Engineer: The target is a HIT family protein from Paenibacillaceae: MNPNNCFYCTEEYKDYMKEVAILAHSRVYLNNEQEYPGRCYVVLDIHKTELFQLDDEKLAGYMKDVAKVAQAIQHVFSPDKINYAVYGDIDSHIHFHLVPKTRAGKMWGWPFELTGEEGKKKFLTEEQYQSIIDKLKAHL

The starting antibody Fv is: VH: QVQLVQSGAELKKPGSSVKVSCKASGYNFTVFSMNWVKQAPGQGLEWIGRIRPSDGSTHYNQDFKDKATLTVDKSTNTAYMELSSLRSEDTAVYYCARDLYRALADWGQGTLVTVSS VL: DIQMTQSPSTLSASVGDRVTITCKASENIHILLSWYQQKPGKAPKLLIYGANLLKTGVPSRFSGSGSGTDFTLTISSLQPDDFATYYCGQGFSYPRTFGQGTKVEVK

Here is the predicted structure of the unmutated complex.
Amino acid sequence: MNPNNCFYCTEEYKDYMKEVAILAHSRVYLNNEQEYPGRCYVVLDIHKTELFQLDDEKLAGYMKDVAKVAQAIQHVFSPDKINYAVYGDIDSHIHFHLVPKTRAGKMWGWPFELTGEEGKKKFLTEEQYQSIIDKLKAHL
Amino acid sequence: QVQLVQSGAELKKPGSSVKVSCKASGYNFTVFSMNWVKQAPGQGLEWIGRIRPSDGSTHYNQDFKDKATLTVDKSTNTAYMELSSLRSEDTAVYYCARDLYRALADWGQGTLVTVSS
Amino acid sequence: DIQMTQSPSTLSASVGDRVTITCKASENIHILLSWYQQKPGKAPKLLIYGANLLKTGVPSRFSGSGSGTDFTLTISSLQPDDFATYYCGQGFSYPRTFGQGTKVEVK
């Protein structure tokens, strides 16, 4: 476990996502890439790399934070379903992907995927990002 | 089409400074970090640093922290690199490059900076 | 700092040859390795990112493999347009670092 090389502890992540809020056990970020409108990360506030490393109080509190963010996404984006995923193969600091999906949208019924092709990636204007951030914050 | 168009070649004397520009088009300038890379004549690639246009935050390679200064002008979609106290070893082609998912996906055409007495 | 070491430094090859270039990282960079092509007087061009993903528009004769510390760029059948210098670069941590380059030249 090396905080000096951690994507989330060294603030490198700020090139790829925007801060939405600080919660009791986490920091909430809106991903710059928005193929799934409203996709966020809920990043644990301490450097731990596996869920079983958290004591019961921390684990429960972190999962409550995840649920709060999911509810905020539901209010703002009205998705048909939110997918929850934890992937730590490369950047192992615990973080949840919260991925809003629609029945007619990408990968309904399958694990979410991000398009590798640059022309299909979705990026917003500064004003659009700020509007989303403000709306999400209002429900957190 | 993503395009990064850099300012023209510069001939400078030792001790002076130079400011290289990189004008971006074809994408949302504020969403992606802009990187700068040095290539001395006949040599490989050396990362100088990057700037996040949304808030102006920078990260420098330690070897360039006292040499290079990175700035942006969001109103013109232009990134800048200023090199100070120029010496002969600063003679190089300097590239801007857009970060896309931790890779340098798009590169400017390069700006030759020549430092000679 | 993560050091990137390429092999070989220079490679002589003929059109049609299978060309293999290797890149070794001094520490685990997982799959965060990119390959760049540079021709004389031109900017580098991204070929491969994420160790094995081709950038749009790059010919399928280029492929990448590896993870962790050992990576390979392969050109399955060298074409005249492929004589160039190739660099690997890591995107895992700051500072970003590159291999010293591999020049592929006509035999």

Analyst: All structures and binding outcomes here are computed, not measured.

Engineer: Numbering each chain sequentially, with H: for heavy, L: for light and no prefix for the target, what does H:N28→I do? This CDR-H1 asparagine hydrogen-bonds to the L124 backbone.

Analyst: It is predicted to strengthen binding greatly, and the mutant becomes the incumbent. Isoleucine packs against F123 and L124, so covering this nonpolar patch probably outweighs the hydrogen bond.

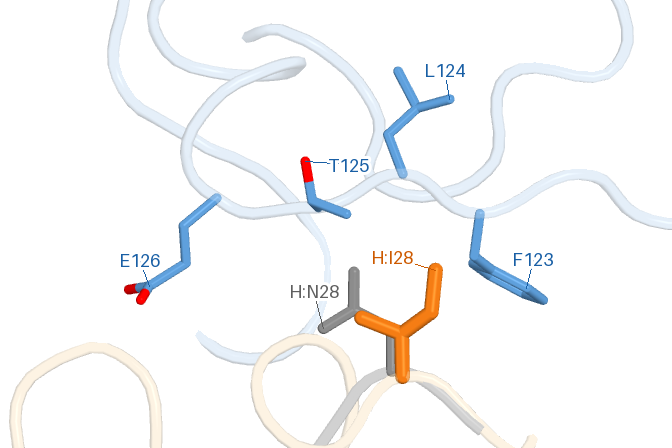
H:N28→I near F123, L124, T125 and E126, with the old side chain gray, the new one orange and target residues blue. Dashes in these pictures mark polar contacts in a single prediction; the discussion ignores those that don't recur across predictions.

Engineer: And H:R50→I with L:I31→V? The CDR-H2 arginine salt-bridges D15, and the CDR-L1 isoleucine touches I90.

Analyst: The pair is predicted to be strongly deleterious and is dropped. No reliable binding arrangement emerges. Losing the salt bridge is a plausible cause, but the edits aren't separated.

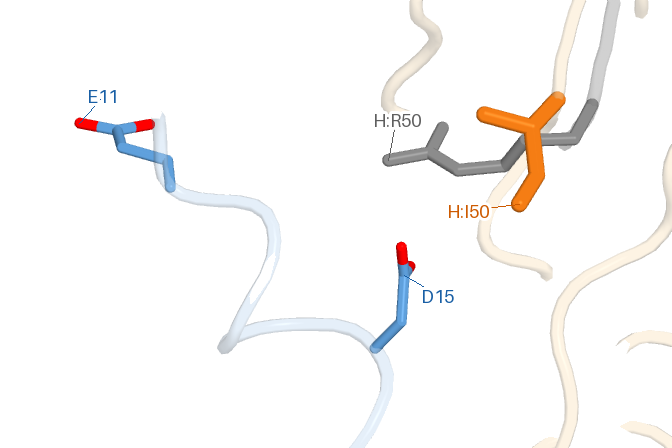
H:R50→I beside E11 and D15.

Engineer: In CDR-L2, L:L53 rests against T115. What about L:L53→R?

Analyst: That is predicted to be neutral, so leucine stays. Arginine finds no lasting partner, suggesting the T115 contact matters little.

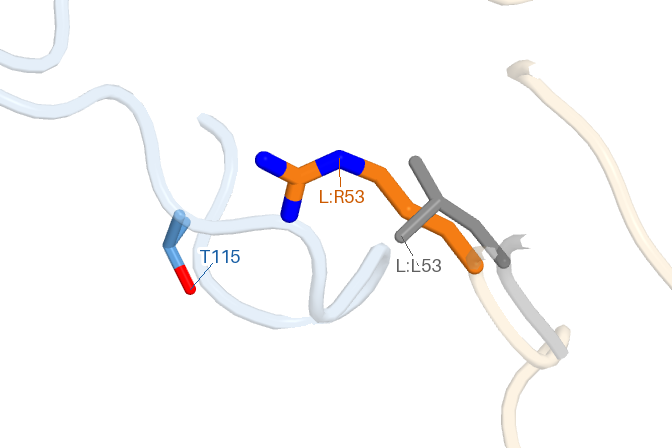
L:L53→R beside T115.

Engineer: H:D99, in CDR-H3, hydrogen-bonds to Y16 and lies against it. How does H:D99→K fare?

Analyst: It is predicted to weaken binding and isn't kept. Lysine gains salt bridges to E12 and D15, but loses Y16, while H:R102 loses E12 and Y16. The new charge may disrupt an existing network.

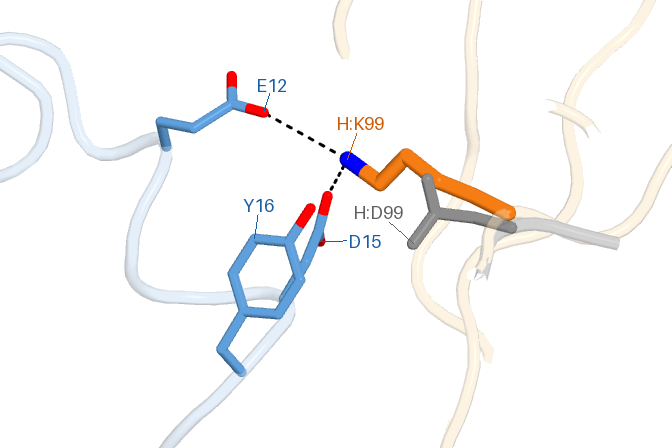
H:D99→K among E12, D15 and Y16.

Engineer: H:R102 in the same loop contacts F7 and Y16 and salt-bridges E12 and D91. What happens with H:R102→G?

Analyst: Predicted binding weakens sharply, so arginine remains. The mutant has no dependable pose. Glycine probably removes an anchor that pairs with acids and packs against aromatic rings, and may loosen the loop.

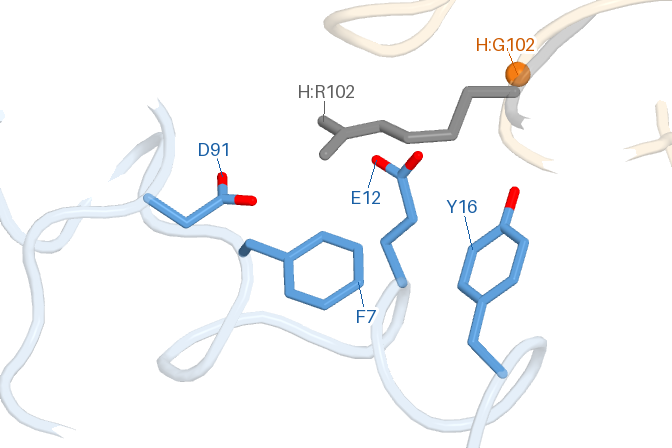
H:R102→G overlaid on the earlier design's pose, with F7, E12, Y16 and D91.

Engineer: What about H:L100→F, where the CDR-H3 leucine leans on E118?

Analyst: This edit is predicted to be beneficial and joins the incumbent. Phenylalanine keeps the E118 contact, and neighboring H:Y101 now reaches T115. The larger ring may fill the space better.

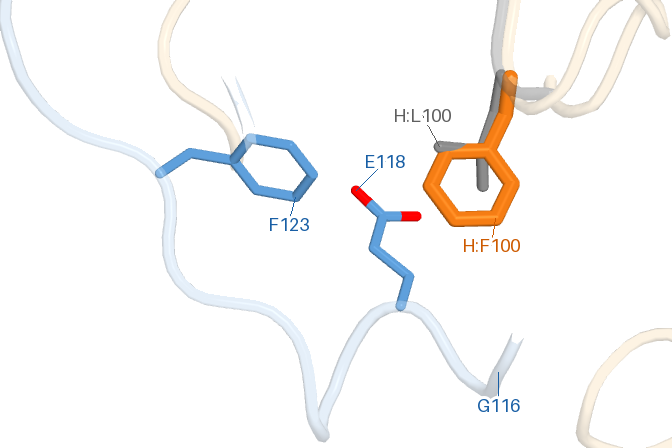
H:L100→F near G116, E118 and F123.

Engineer: Take H:Y101→E with L:Y94→L. H:Y101 hydrogen-bonds to E33 and K121 and touches E33 and T115, while L:Y94, in CDR-L3, sits against E12.

Analyst: Together they are predicted to strengthen binding, and both carry forward. Glutamate salt-bridges K121, leucine still touches E12, and H:F100 gains contact with K121, though H:S33 loses its hydrogen bond to D15. The charge pairing may help, but neither edit can be credited alone.

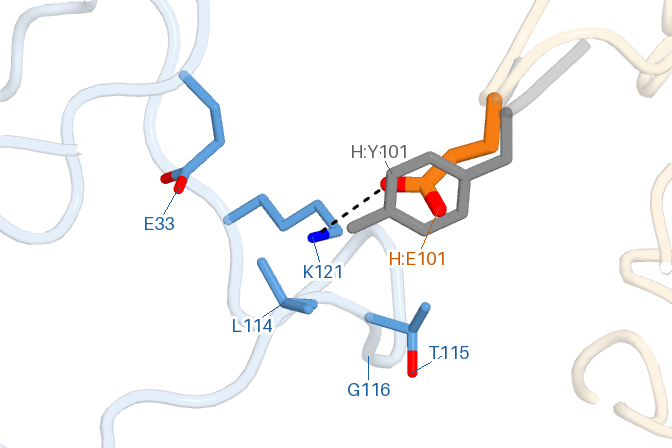
H:Y101→E near E33, L114, T115, G116 and K121.

Engineer: Back at the aspartate that bonds to and packs against Y16, what does H:D99→N do?

Analyst: It is predicted to be deleterious, so aspartate stays. Asparagine keeps the hydrogen bond but not the packing, and H:V31, H:R50 and H:R52 each lose a contact. Given the lysine result too, the negative charge may help organize nearby binder arginines.

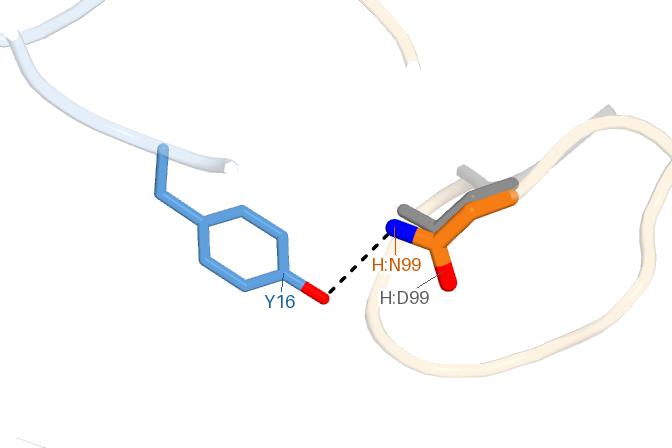
H:D99→N beside Y16.

Engineer: How about L:H30→N with L:L32→G in CDR-L1? Both original residues touch I90, and the histidine hydrogen-bonds to the D89 backbone.

Analyst: Weaker binding is predicted, and neither is adopted. Asparagine preserves both of histidine's contacts, whereas glycine leaves I90. That points tentatively to the missing leucine.

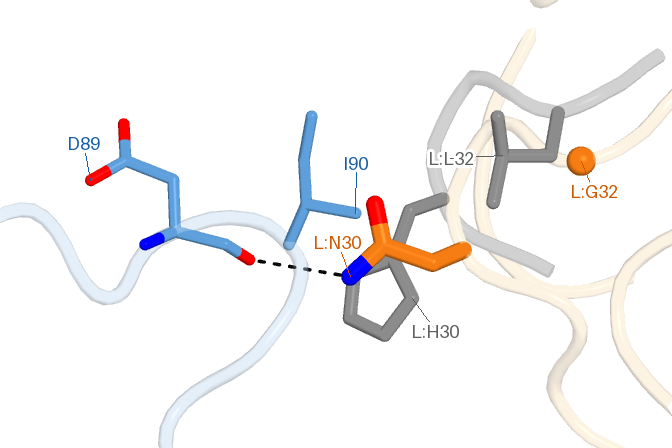
L:H30→N and L:L32→G near D89 and I90.

Engineer: And L:L32→G alone, changing just that leucine against I90?

Analyst: It too is predicted to weaken binding and is set aside, so this edit suffices for a loss. Glycine makes no stable contact, and H:T30 and H:V31 lose contacts as well. Leucine probably both covers I90 and steadies the wider fit.

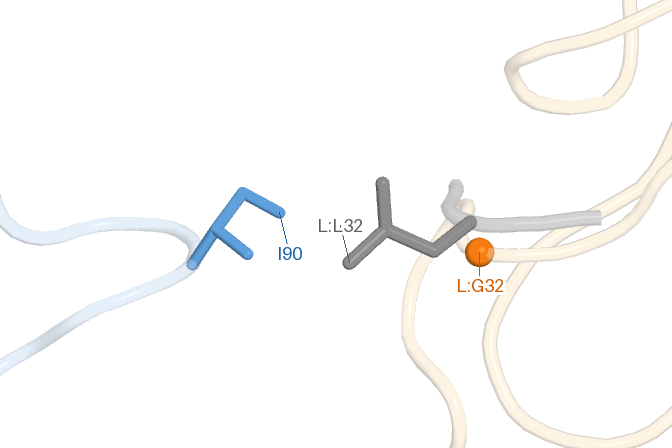
L:L32→G beside I90.

Engineer: H:A105, in CDR-H3, has no consistent target contact. What comes of H:A105→Y?

Analyst: The predicted effect is neutral, leaving the incumbent in place. Tyrosine only grazes E118, so its bulk apparently adds little.

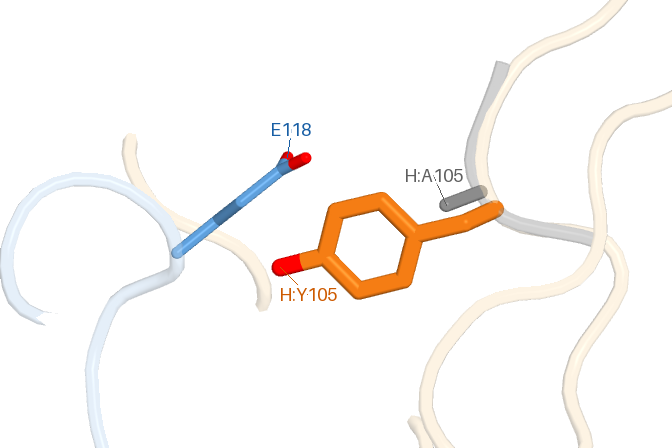
H:A105→Y near E118.

Engineer: L:F92, in CDR-L3, also contacts I90. What about L:F92→N?

Analyst: Predicted binding is essentially unchanged, and phenylalanine is retained. Asparagine leaves I90 and just brushes E12. Perhaps CDR-L1 already covers I90 adequately.

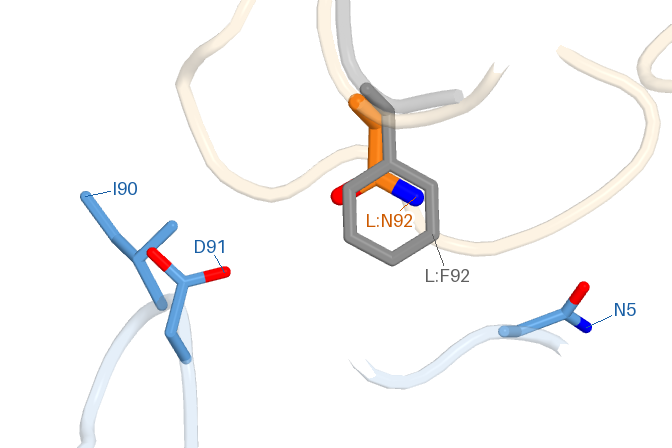
L:F92→N near N5, I90 and D91.

Engineer: Suppose H:D99→N comes with L:L94→E, changing the residues against Y16 and E12 respectively?

Analyst: The combination is predicted to be deleterious and is discarded. Asparagine keeps its Y16 hydrogen bond. Glutamate makes a backbone hydrogen bond with E12 but puts negative charge near E12 and D15, and H:R50 loses its salt bridge. Repulsion is plausible, though H:D99→N is already unfavorable alone.

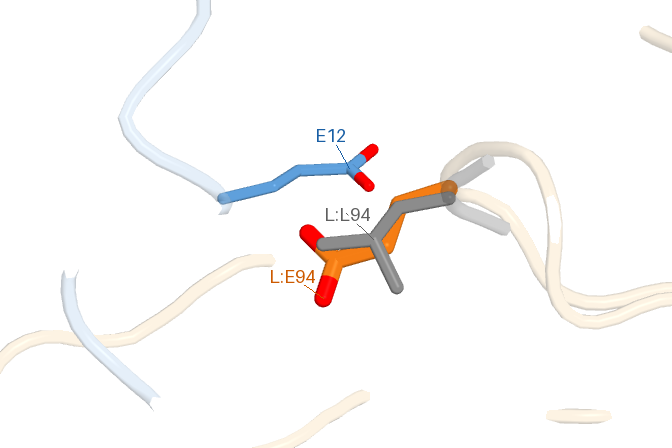
L:L94→E beside E12.

Engineer: H:S54, in CDR-H2, lightly touches E126. What does H:S54→K do?

Analyst: A large drop in binding is predicted, so serine stays. Lysine salt-bridges E126 but presses against the target's K18, while H:R50 and H:R52 lose contacts with D15 and K14. Repulsion and crowding probably outweigh the new bridge.

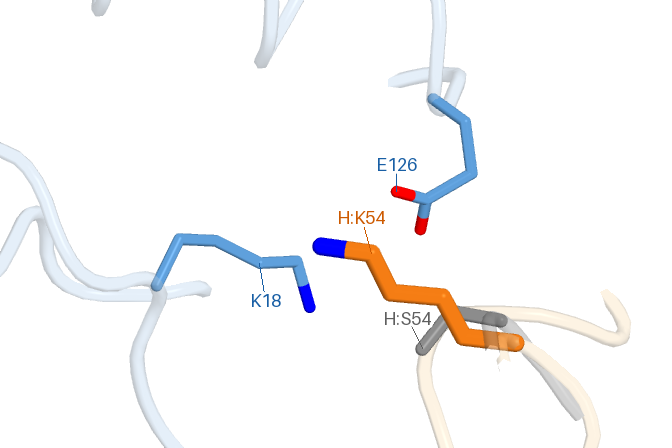
H:S54→K near K18 and E126.

Engineer: And H:S33→R, where the CDR-H1 serine makes only slight contact with D15?

Analyst: It is predicted to be strongly deleterious and is rejected. No trustworthy pose remains to explain why. Arginine may not fit where H:R50 and H:R52 already engage D15.

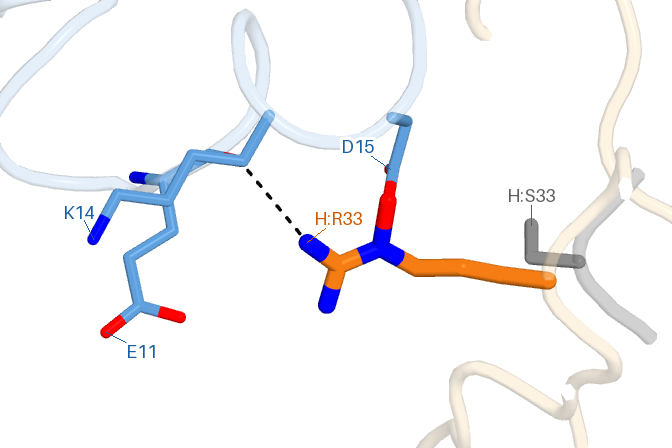
H:S33→R near E11, K14 and D15.

Engineer: Which design is best overall?

Analyst: The one carrying H:N28→I, H:L100→F, H:Y101→E and L:Y94→L, predicted to bind far more strongly than the start: VH: QVQLVQSGAELKKPGSSVKVSCKASGYIFTVFSMNWVKQAPGQGLEWIGRIRPSDGSTHYNQDFKDKATLTVDKSTNTAYMELSSLRSEDTAVYYCARDFERALADWGQGTLVTVSS VL: DIQMTQSPSTLSASVGDRVTITCKASENIHILLSWYQQKPGKAPKLLIYGANLLKTGVPSRFSGSGSGTDFTLTISSLQPDDFATYYCGQGFSLPRTFGQGTKVEVK

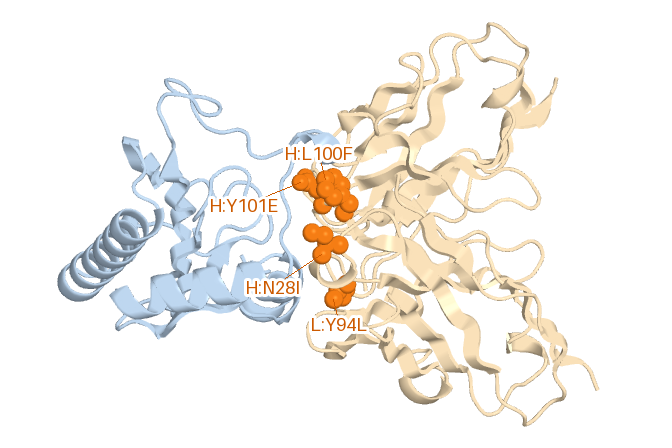
The final complex, with the target pale blue, the binder pale orange and changed side chains as orange spheres.

Engineer: What does this target want from a binder?

Analyst: The predictions favor nonpolar side chains at H:28 against F123 and L124 and at L:32 against I90, with an aromatic ring at H:100 near E118. They favor keeping H:R102 against E12 and D91, H:D99 against Y16, and probably H:R50 against D15. Glutamate at H:101, facing K121, and leucine at L:94 are supported only as a pair. L:53, L:92 and H:105 tolerate the changes tried.

The predictions disfavor glycine at H:102 or L:32, removing the charge at H:99, and long cationic side chains in place of H:S33 or H:S54. Even beside acidic target residues, a new salt bridge can cost more than it gives when it disturbs existing contacts.